# Side-chain changes in a minibinder against a NifB/NifX-related protein

The target was the nitrogenase molybdenum-iron cofactor biosynthesis protein NifB/NifX-related protein from Geobacteraceae.

Target sequence: MEIRVAVASSNGATVNEHFGRAKNFTIYRLVEEIWQHVEERPNLPPCNGHCHSDALLEQTATLLRDCQGVIVNQIGPGAMDTLLYRNILPFALSGSIEDALATVRDSKLFRVRNKIG

Starting minibinder: SFIIRISKDGFKLIEKYFIAIMINFFLQNGLSYLFSDEPDEEELIKEMKKVAKKKRKSIMKFVRKYVEVTDEEFDELTDIHIKRFKDFLA

This is the structural model for those sequences.
Amino acid sequence: MEIRVAVASSNGATVNEHFGRAKNFTIYRLVEEIWQHVEERPNLPPCNGHCHSDALLEQTATLLRDCQGVIVNQIGPGAMDTLLYRNILPFALSGSIEDALATVRDSKLFRVRNKIG
Amino acid sequence: SFIIRISKDGFKLIEKYFIAIMINFFLQNGLSYLFSDEPDEEELIKEMKKVAKKKRKSIMKFVRKYVEVTDEEFDELTDIHIKRFKDFLA
Repeated sequence: MEIRVAVASSNGATVNEHFGRAKNFTIYRLVEEIWQHVEERPNLPPCNGHCHSDALLEQTATLLRDCQGVIVNQIGPGAMDTLLYRNILPFALSGSIEDALATVRDSKLFRVRNKIG
Repeated sequence: SFIIRISKDGFKLIEKYFIAIMINFFLQNGLSYLFSDEPDEEELIKEMKKVAKKKRKSIMKFVRKYVEVTDEEFDELTDIHIKRFKDFLA
């Protein structure tokens, strides 16, 4: 029915956070090609410097389990593994949140392929 | 031959990881393959081979969670996934 994407941002305007350091995710849902803000989800970051806790990483993946994608500035291979196991596709992007959301919407990965004839 | 040693679930996870590596490299380098209706298949294969070479260590580490591979076997697996993703984007 709807596509949900999480965005990691520390400033509410740009995609500027590494997945492992994100203290918050903003959830958007795609309705009729328009992104709608849903809510903010606080998060305990899985990384402390270069150490990442597998338990906290799984907790973050559970927090985002209703999302098909997550938009972050950077993501490491362990986090990528965990998200992909949950069918959450990581998008490593920068720039404004609005532009990042449009990029995800317009990609072949999320473009609606069924057309009403 | 060695592909039989990879479980169905393991193969799918390796493919997802490969796809994630490719799409994020394309996005970060301004390559339009995710948006083009008719991509040049020879150029796409060439670009994916460049990415696979650049990201070889990361991909190999992920694959080895599921199957022991020689360098030659890894290259065969990489070629399989390049073809599958090219077909997805075509």

Every structure and binding effect described here was computed rather than measured.

1. I23→G raised predicted affinity over the starting design. In the binder's first helix, I23 had rested against target L89, F91 and L109, whereas glycine only grazed L109. Lost contacts do not explain a gain, though removing the branched side chain may have let the helix settle better. This mutant became the reference, the design on which later changes were made and judged until another outdid it.

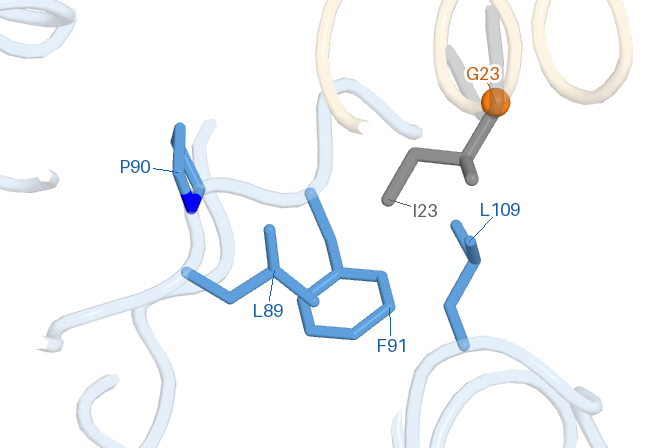
I23→G near target L89, P90, F91 and L109, with the old side chain gray, the new residue orange and target residues blue. The close-ups each come from a single predicted structure, whose polar contacts are dashed; the discussion ignores those that don't recur across predictions.

2. F35→S + K65→R lowered predicted affinity sharply, and both were dropped. The binder's loop residue F35 had lain against target T103, D106 and S107, while serine merely brushed D106 and K108. In the second helix, arginine preserved lysine's salt bridge to target D81. Losing the aromatic ring therefore seemed the likelier cause, although neither change was tested alone.

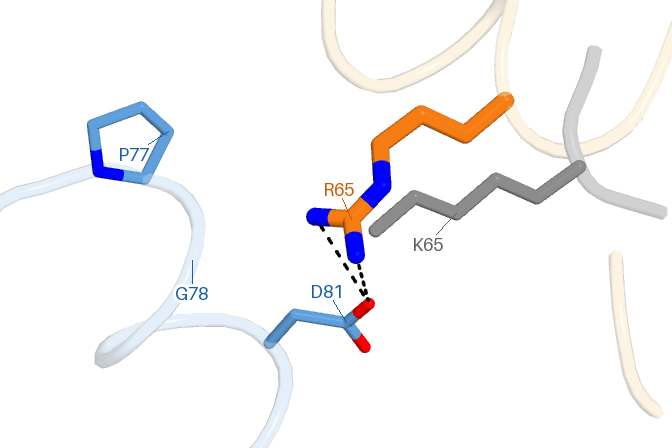
K65→R beside target P77, G78 and D81.

3. With K16→L + F88→K, predicted affinity rose. Binder K16 had hydrogen-bonded to target N87; leucine instead nestled among L84, N87, L89, R113 and I116, a largely nonpolar patch. In the third helix, position 88 left target L109 for V112, K115 and I116, adding a backbone hydrogen bond to K115. Binder K12 and E15 also gained contact with target I116, and binder I19 with V112. Wider coverage of the target's C-terminal helix plausibly helped, but the credit belonged to the pair, and both joined the reference.

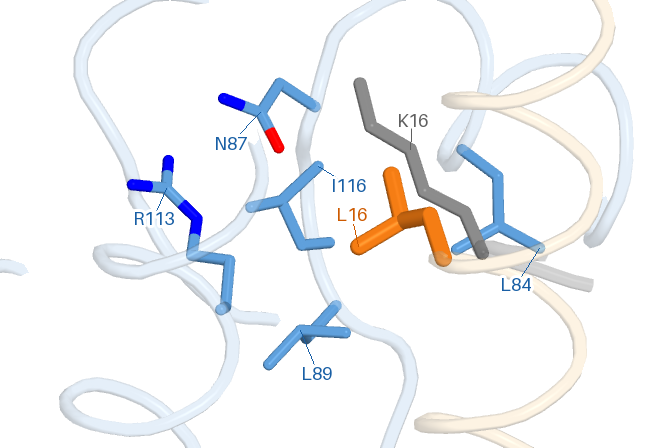
K16→L among target L84, N87, L89, R113 and I116.

4. G23→N + N24→G caused a large fall in predicted affinity, and the binder could no longer be placed reliably. Its N24 had hydrogen-bonded to the backbone of target strand residues P90 and A92, using a side-chain amide that glycine lacks. Asparagine at 23 also restored bulk where removing it had helped. Either could have been responsible.

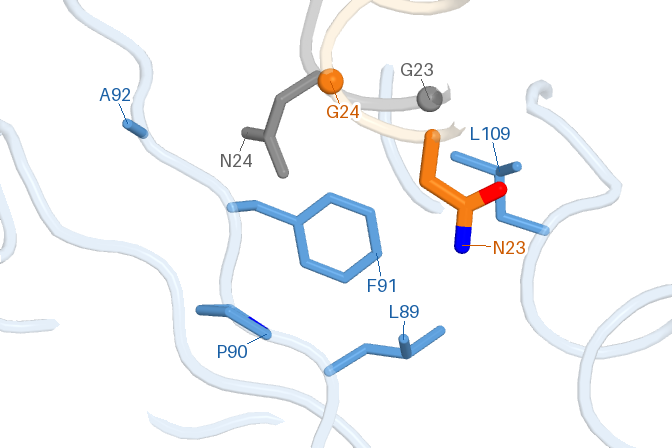
G23→N + N24→G laid onto the reference pose, with target L89, P90, F91, A92 and L109.

5. Predicted affinity fell steeply with I19→Q + F35→L. Binder I19 had covered target V112 and I116, but the polar glutamine only skimmed L109, and binder K12 and E15 lost I116 too. Leucine at 35 traded the ring's packing against target S107 and L109 for a backbone hydrogen bond with K108. Both sites gave up nonpolar contact, which probably accounted for the fall.

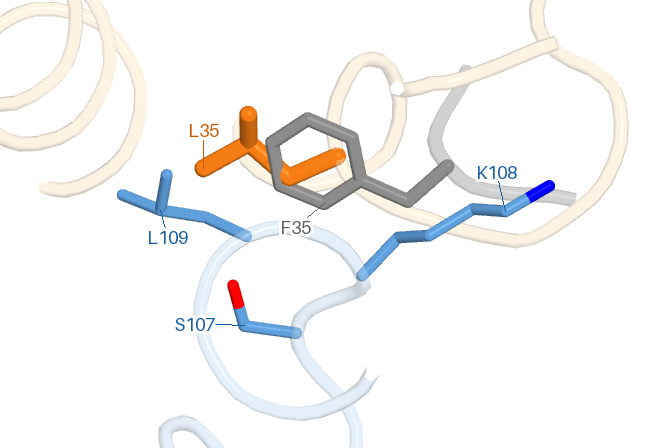
F35→L next to target S107, K108 and L109.

6. L16→W reduced predicted affinity. Tryptophan still met target L84, L89, R113 and I116, and it hydrogen-bonded to N87, so the contacts offered no clear explanation. The double ring may have been too bulky to sit comfortably, and leucine stayed.

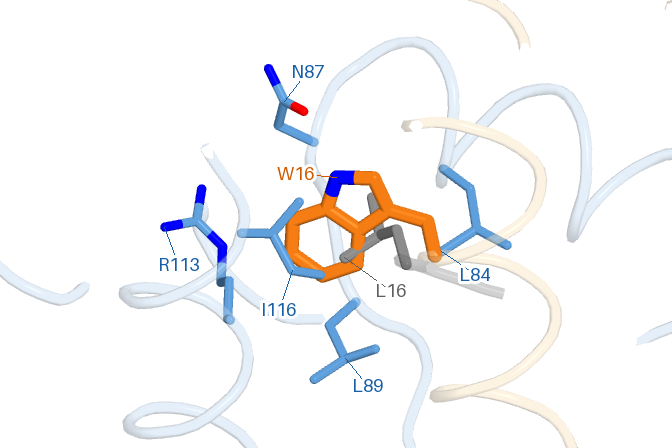
L16→W amid target L84, N87, L89, R113 and I116.

7. D37→H left predicted affinity about the same. The aspartate in the binder's loop had formed a salt bridge with target K108, which histidine hardly reached. That charge pair apparently contributed little, as often happens where water competes for the charges. The reference kept D37.

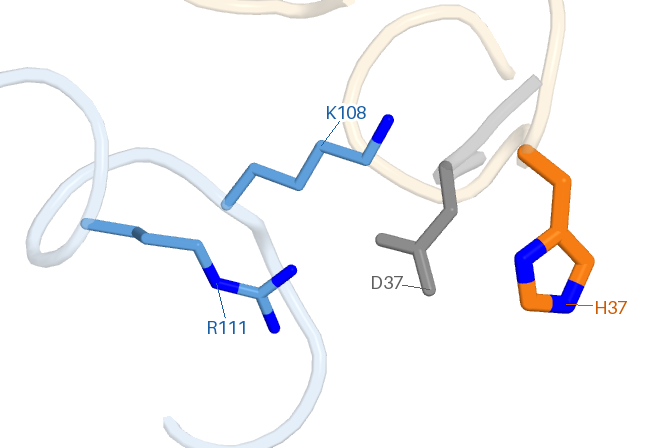
D37→H with target K108 and R111.

8. After Y17→V, predicted affinity plunged, and no dependable binding arrangement emerged. The binder's tyrosine had leaned on target M80 and L84. Valine was perhaps too short to reach that surface, and its branching close to the backbone also suits helices poorly.

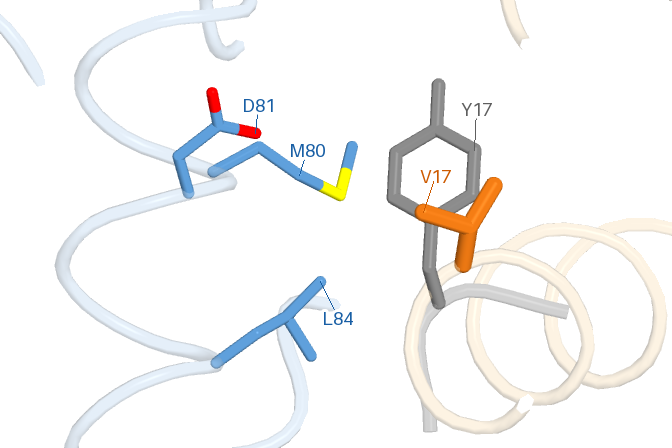
Y17→V superimposed on the reference pose, near target M80, D81 and L84.

9. L27→Q + F62→N sent predicted affinity far below the reference. Binder L27 had sat against target F91, T103 and S107, whereas glutamine contacted L93. In the second helix, asparagine replaced phenylalanine's packing against target D81 with a hydrogen bond. New contacts formed with target M80 and A92, but binder L16 lost N87 and binder F35 lost S107. Swapping two hydrophobic side chains for amides may have shifted the binder into a poorer fit.

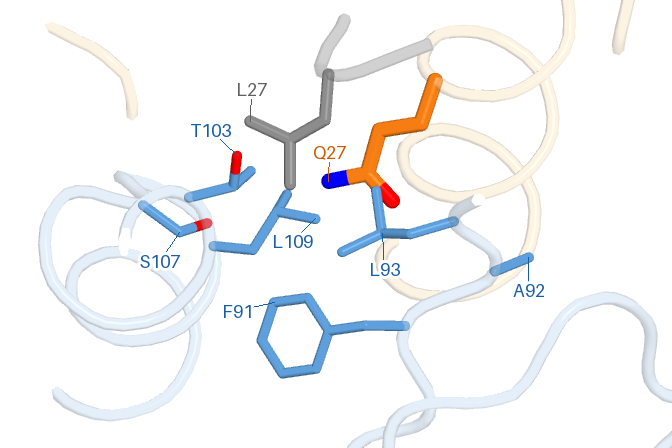
L27→Q surrounded by target F91, A92, L93, T103, S107 and L109.

10. For E15→A + L27→H, predicted affinity went down. Alanine touched target I116 just as glutamate had. Histidine retained target F91 and T103 but exchanged S107 for L93, and binder I19 picked up target L89, L109 and R113. Those additions did not make a better design. A polar ring might have suited the site less than leucine, though its effect was not isolated.

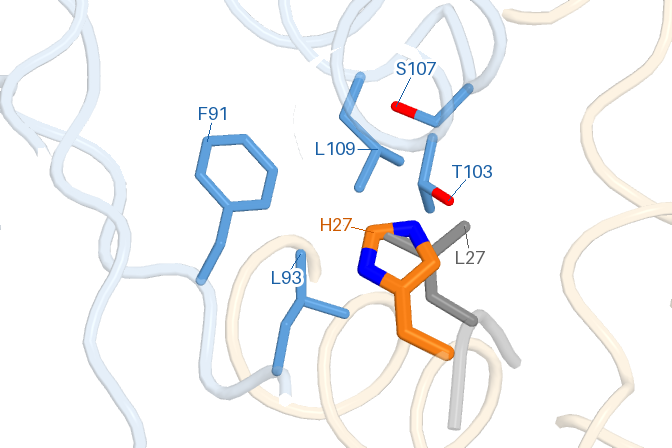
L27→H near target F91, L93, T103, S107 and L109.

11. F35→W made no appreciable difference to predicted affinity. Like phenylalanine, tryptophan lay against target S107 and L109, and it added a backbone hydrogen bond to K108. This loop position seemed to accept a larger aromatic ring without profiting from it, and F35 was retained.

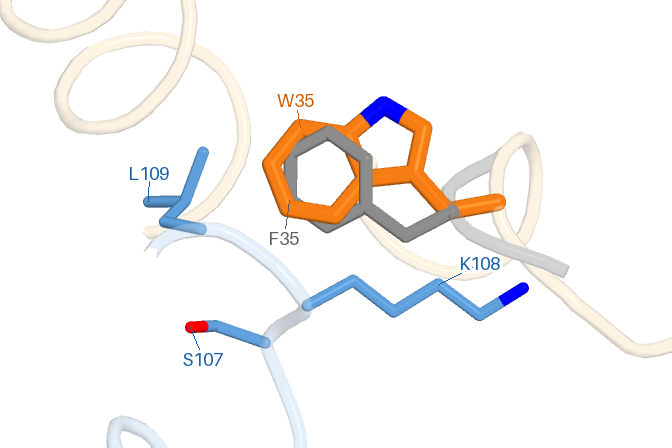
F35→W alongside target S107, K108 and L109.

12. Predicted affinity held steady with L16→F. Phenylalanine kept all of leucine's target partners and also reached target I88, while binder K88 lost its contact with target I116. The patch apparently accommodated a single ring better than tryptophan's fused pair, but leucine remained in the reference.

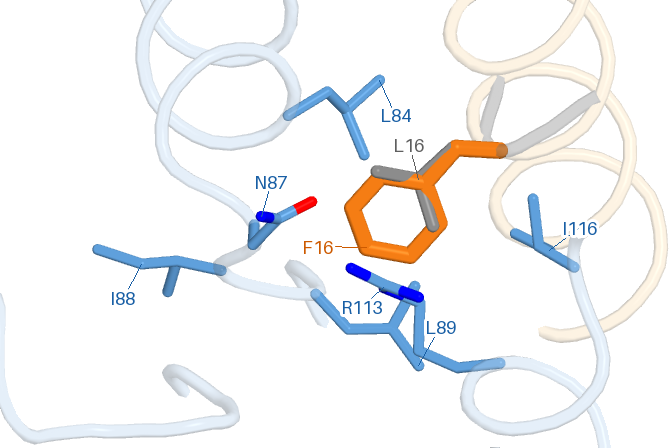
L16→F among target L84, N87, I88, L89, R113 and I116.

13. L27→P + F35→Y brought a severe drop in predicted affinity and left the binder's placement uncertain. Binder L27 had contacted target F91, T103 and S107, with F35 nearby on S107 and L109. Proline cannot donate a backbone hydrogen bond and may have distorted the first helix, although harm from tyrosine's hydroxyl could not be excluded.

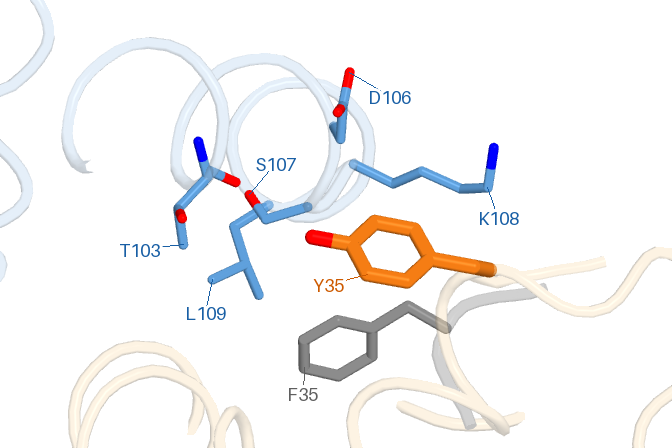
F35→Y overlaid on the reference pose, with target T103, D106, S107, K108 and L109.

14. The L16→Y + N24→K mutant had far lower predicted affinity and gave no trustworthy model of the complex. Lysine cannot both donate and accept side-chain hydrogen bonds, so it probably failed to reproduce binder N24's bonds to target P90 and A92. Tyrosine also brought a hydroxyl to leucine's mostly nonpolar site. Both mutants lacking N24 fared badly, but each carried a second change.

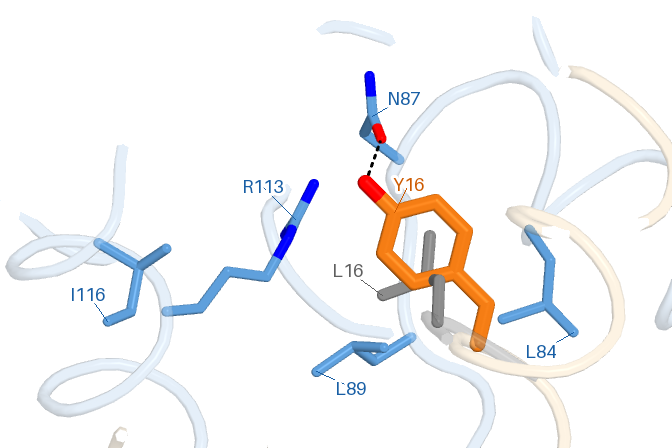
L16→Y with target L84, N87, L89, R113 and I116.

15. K88→Y + L89→N lowered predicted affinity. Tyrosine matched lysine's contacts with target V112, K115 and I116. Asparagine gave up binder L89's packing against target V112 and made a backbone hydrogen bond to R111, while binder A90 lost its bond to target K115. The contacts pointed toward the missing leucine, without proving it responsible.

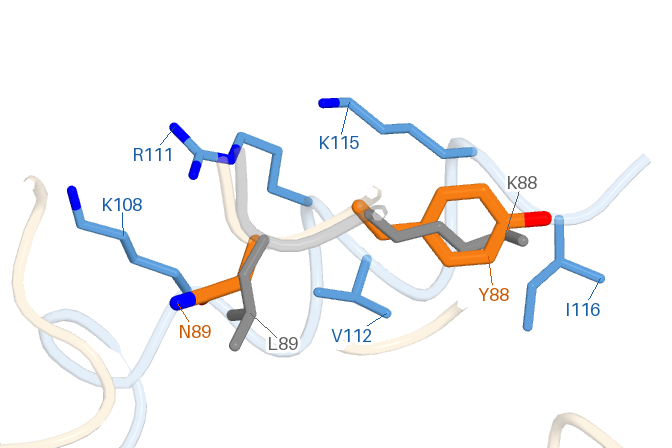
K88→Y + L89→N beside target K108, R111, V112, K115 and I116.

16. With L13→W, predicted affinity fell a long way. Binder L13 had rested on target Y85, and the mutant could not be positioned with any certainty. Tryptophan may have crowded this end of the first helix, but no reliable structure was available to confirm that.

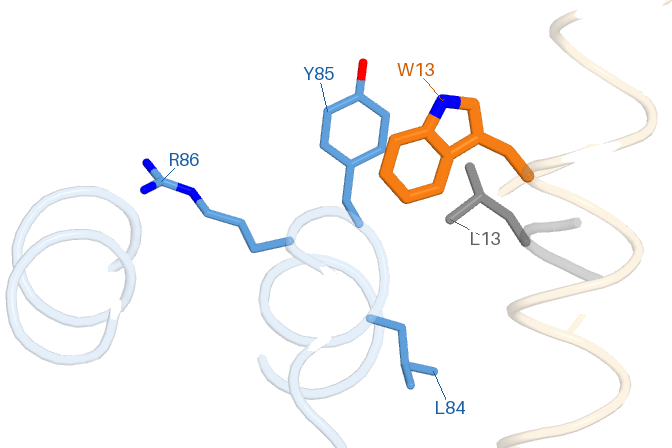
L13→W placed on the reference pose, by target L84, Y85 and R86.

17. Y17→K + G30→N increased predicted affinity, and both changes entered the reference. Lysine lost tyrosine's contact with target M80 but stayed against L84 and formed a salt bridge with D81. Its long hydrocarbon stem and charged tip suit such a mixed surface, and valine had offered neither. Binder loop position 30 had no consistent target contact before or after, making K17 the likelier contributor, though an effect on the loop remained possible.

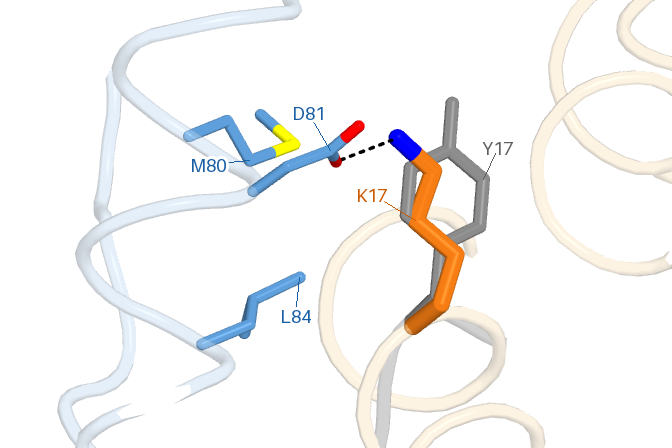
Y17→K next to target M80, D81 and L84.

18. Y33→L + D79→E decreased predicted affinity and were not kept. Neither binder position, in the loop and third helix respectively, touched the target consistently in either form. Nearby, binder L34 gained target L109, F35 moved from L109 to D106, L27 lost S107, and D37 lost a salt bridge with R111. The cost was probably indirect, through a rearranged loop.

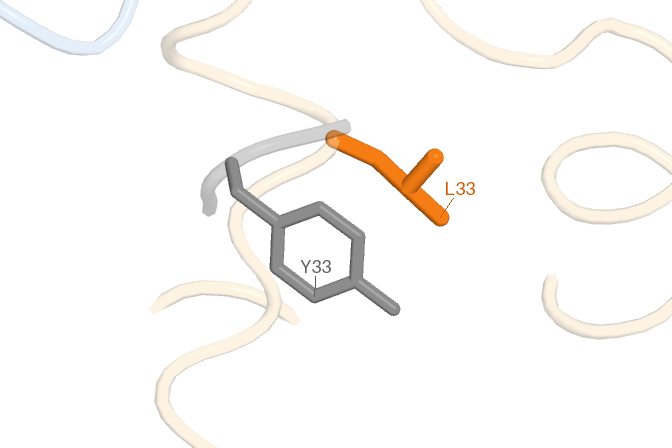
Y33→L, with no target residue close enough to be drawn.

The best design overall was mutant 17, carrying K16→L + Y17→K + I23→G + G30→N + F88→K. Its predicted affinity was far above that of the start, and its interface was modelled with confidence.

Final minibinder: SFIIRISKDGFKLIELKFIAIMGNFFLQNNLSYLFSDEPDEEELIKEMKKVAKKKRKSIMKFVRKYVEVTDEEFDELTDIHIKRFKDKLA

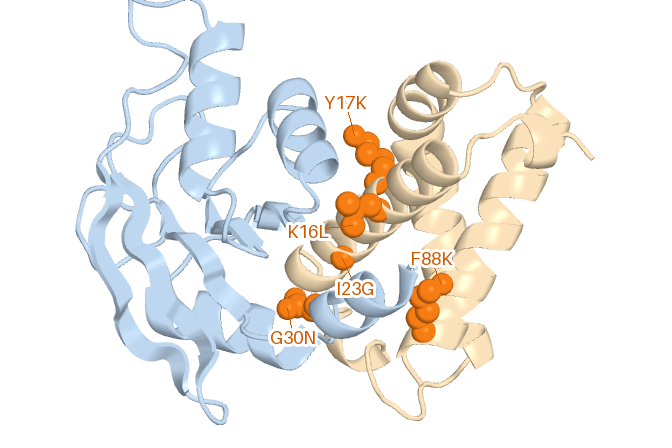
The final complex, with the target pale blue, the binder pale orange and side chains that differ from the start as orange spheres.

For this target, the predictions favored an interface carried mainly by the binder's first helix. That meant leucine at 13 against target Y85, leucine or phenylalanine at 16 among target L84, L89 and I116, isoleucine at 19 on target V112 and I116, and leucine at 27 by target F91 and T103. Between these hydrophobic contacts, they favored lysine at 17 pairing with target D81, glycine rather than isoleucine at 23, and asparagine at 24 bonding to the backbone of target P90 and A92.

Elsewhere, the preferred designs had phenylalanine or tryptophan at binder position 35 on target S107 and L109, binder F62 and K65 at target D81, and binder K88 and L89 along the target's C-terminal helix. The salt bridge from binder D37 appeared dispensable. Single changes argued against tryptophan at 13 or 16 and valine at 17. Paired changes argued, less conclusively, against polar residues at 19, 27, 62 or 89, proline within the first helix, replacing N24, and removing the ring at 35.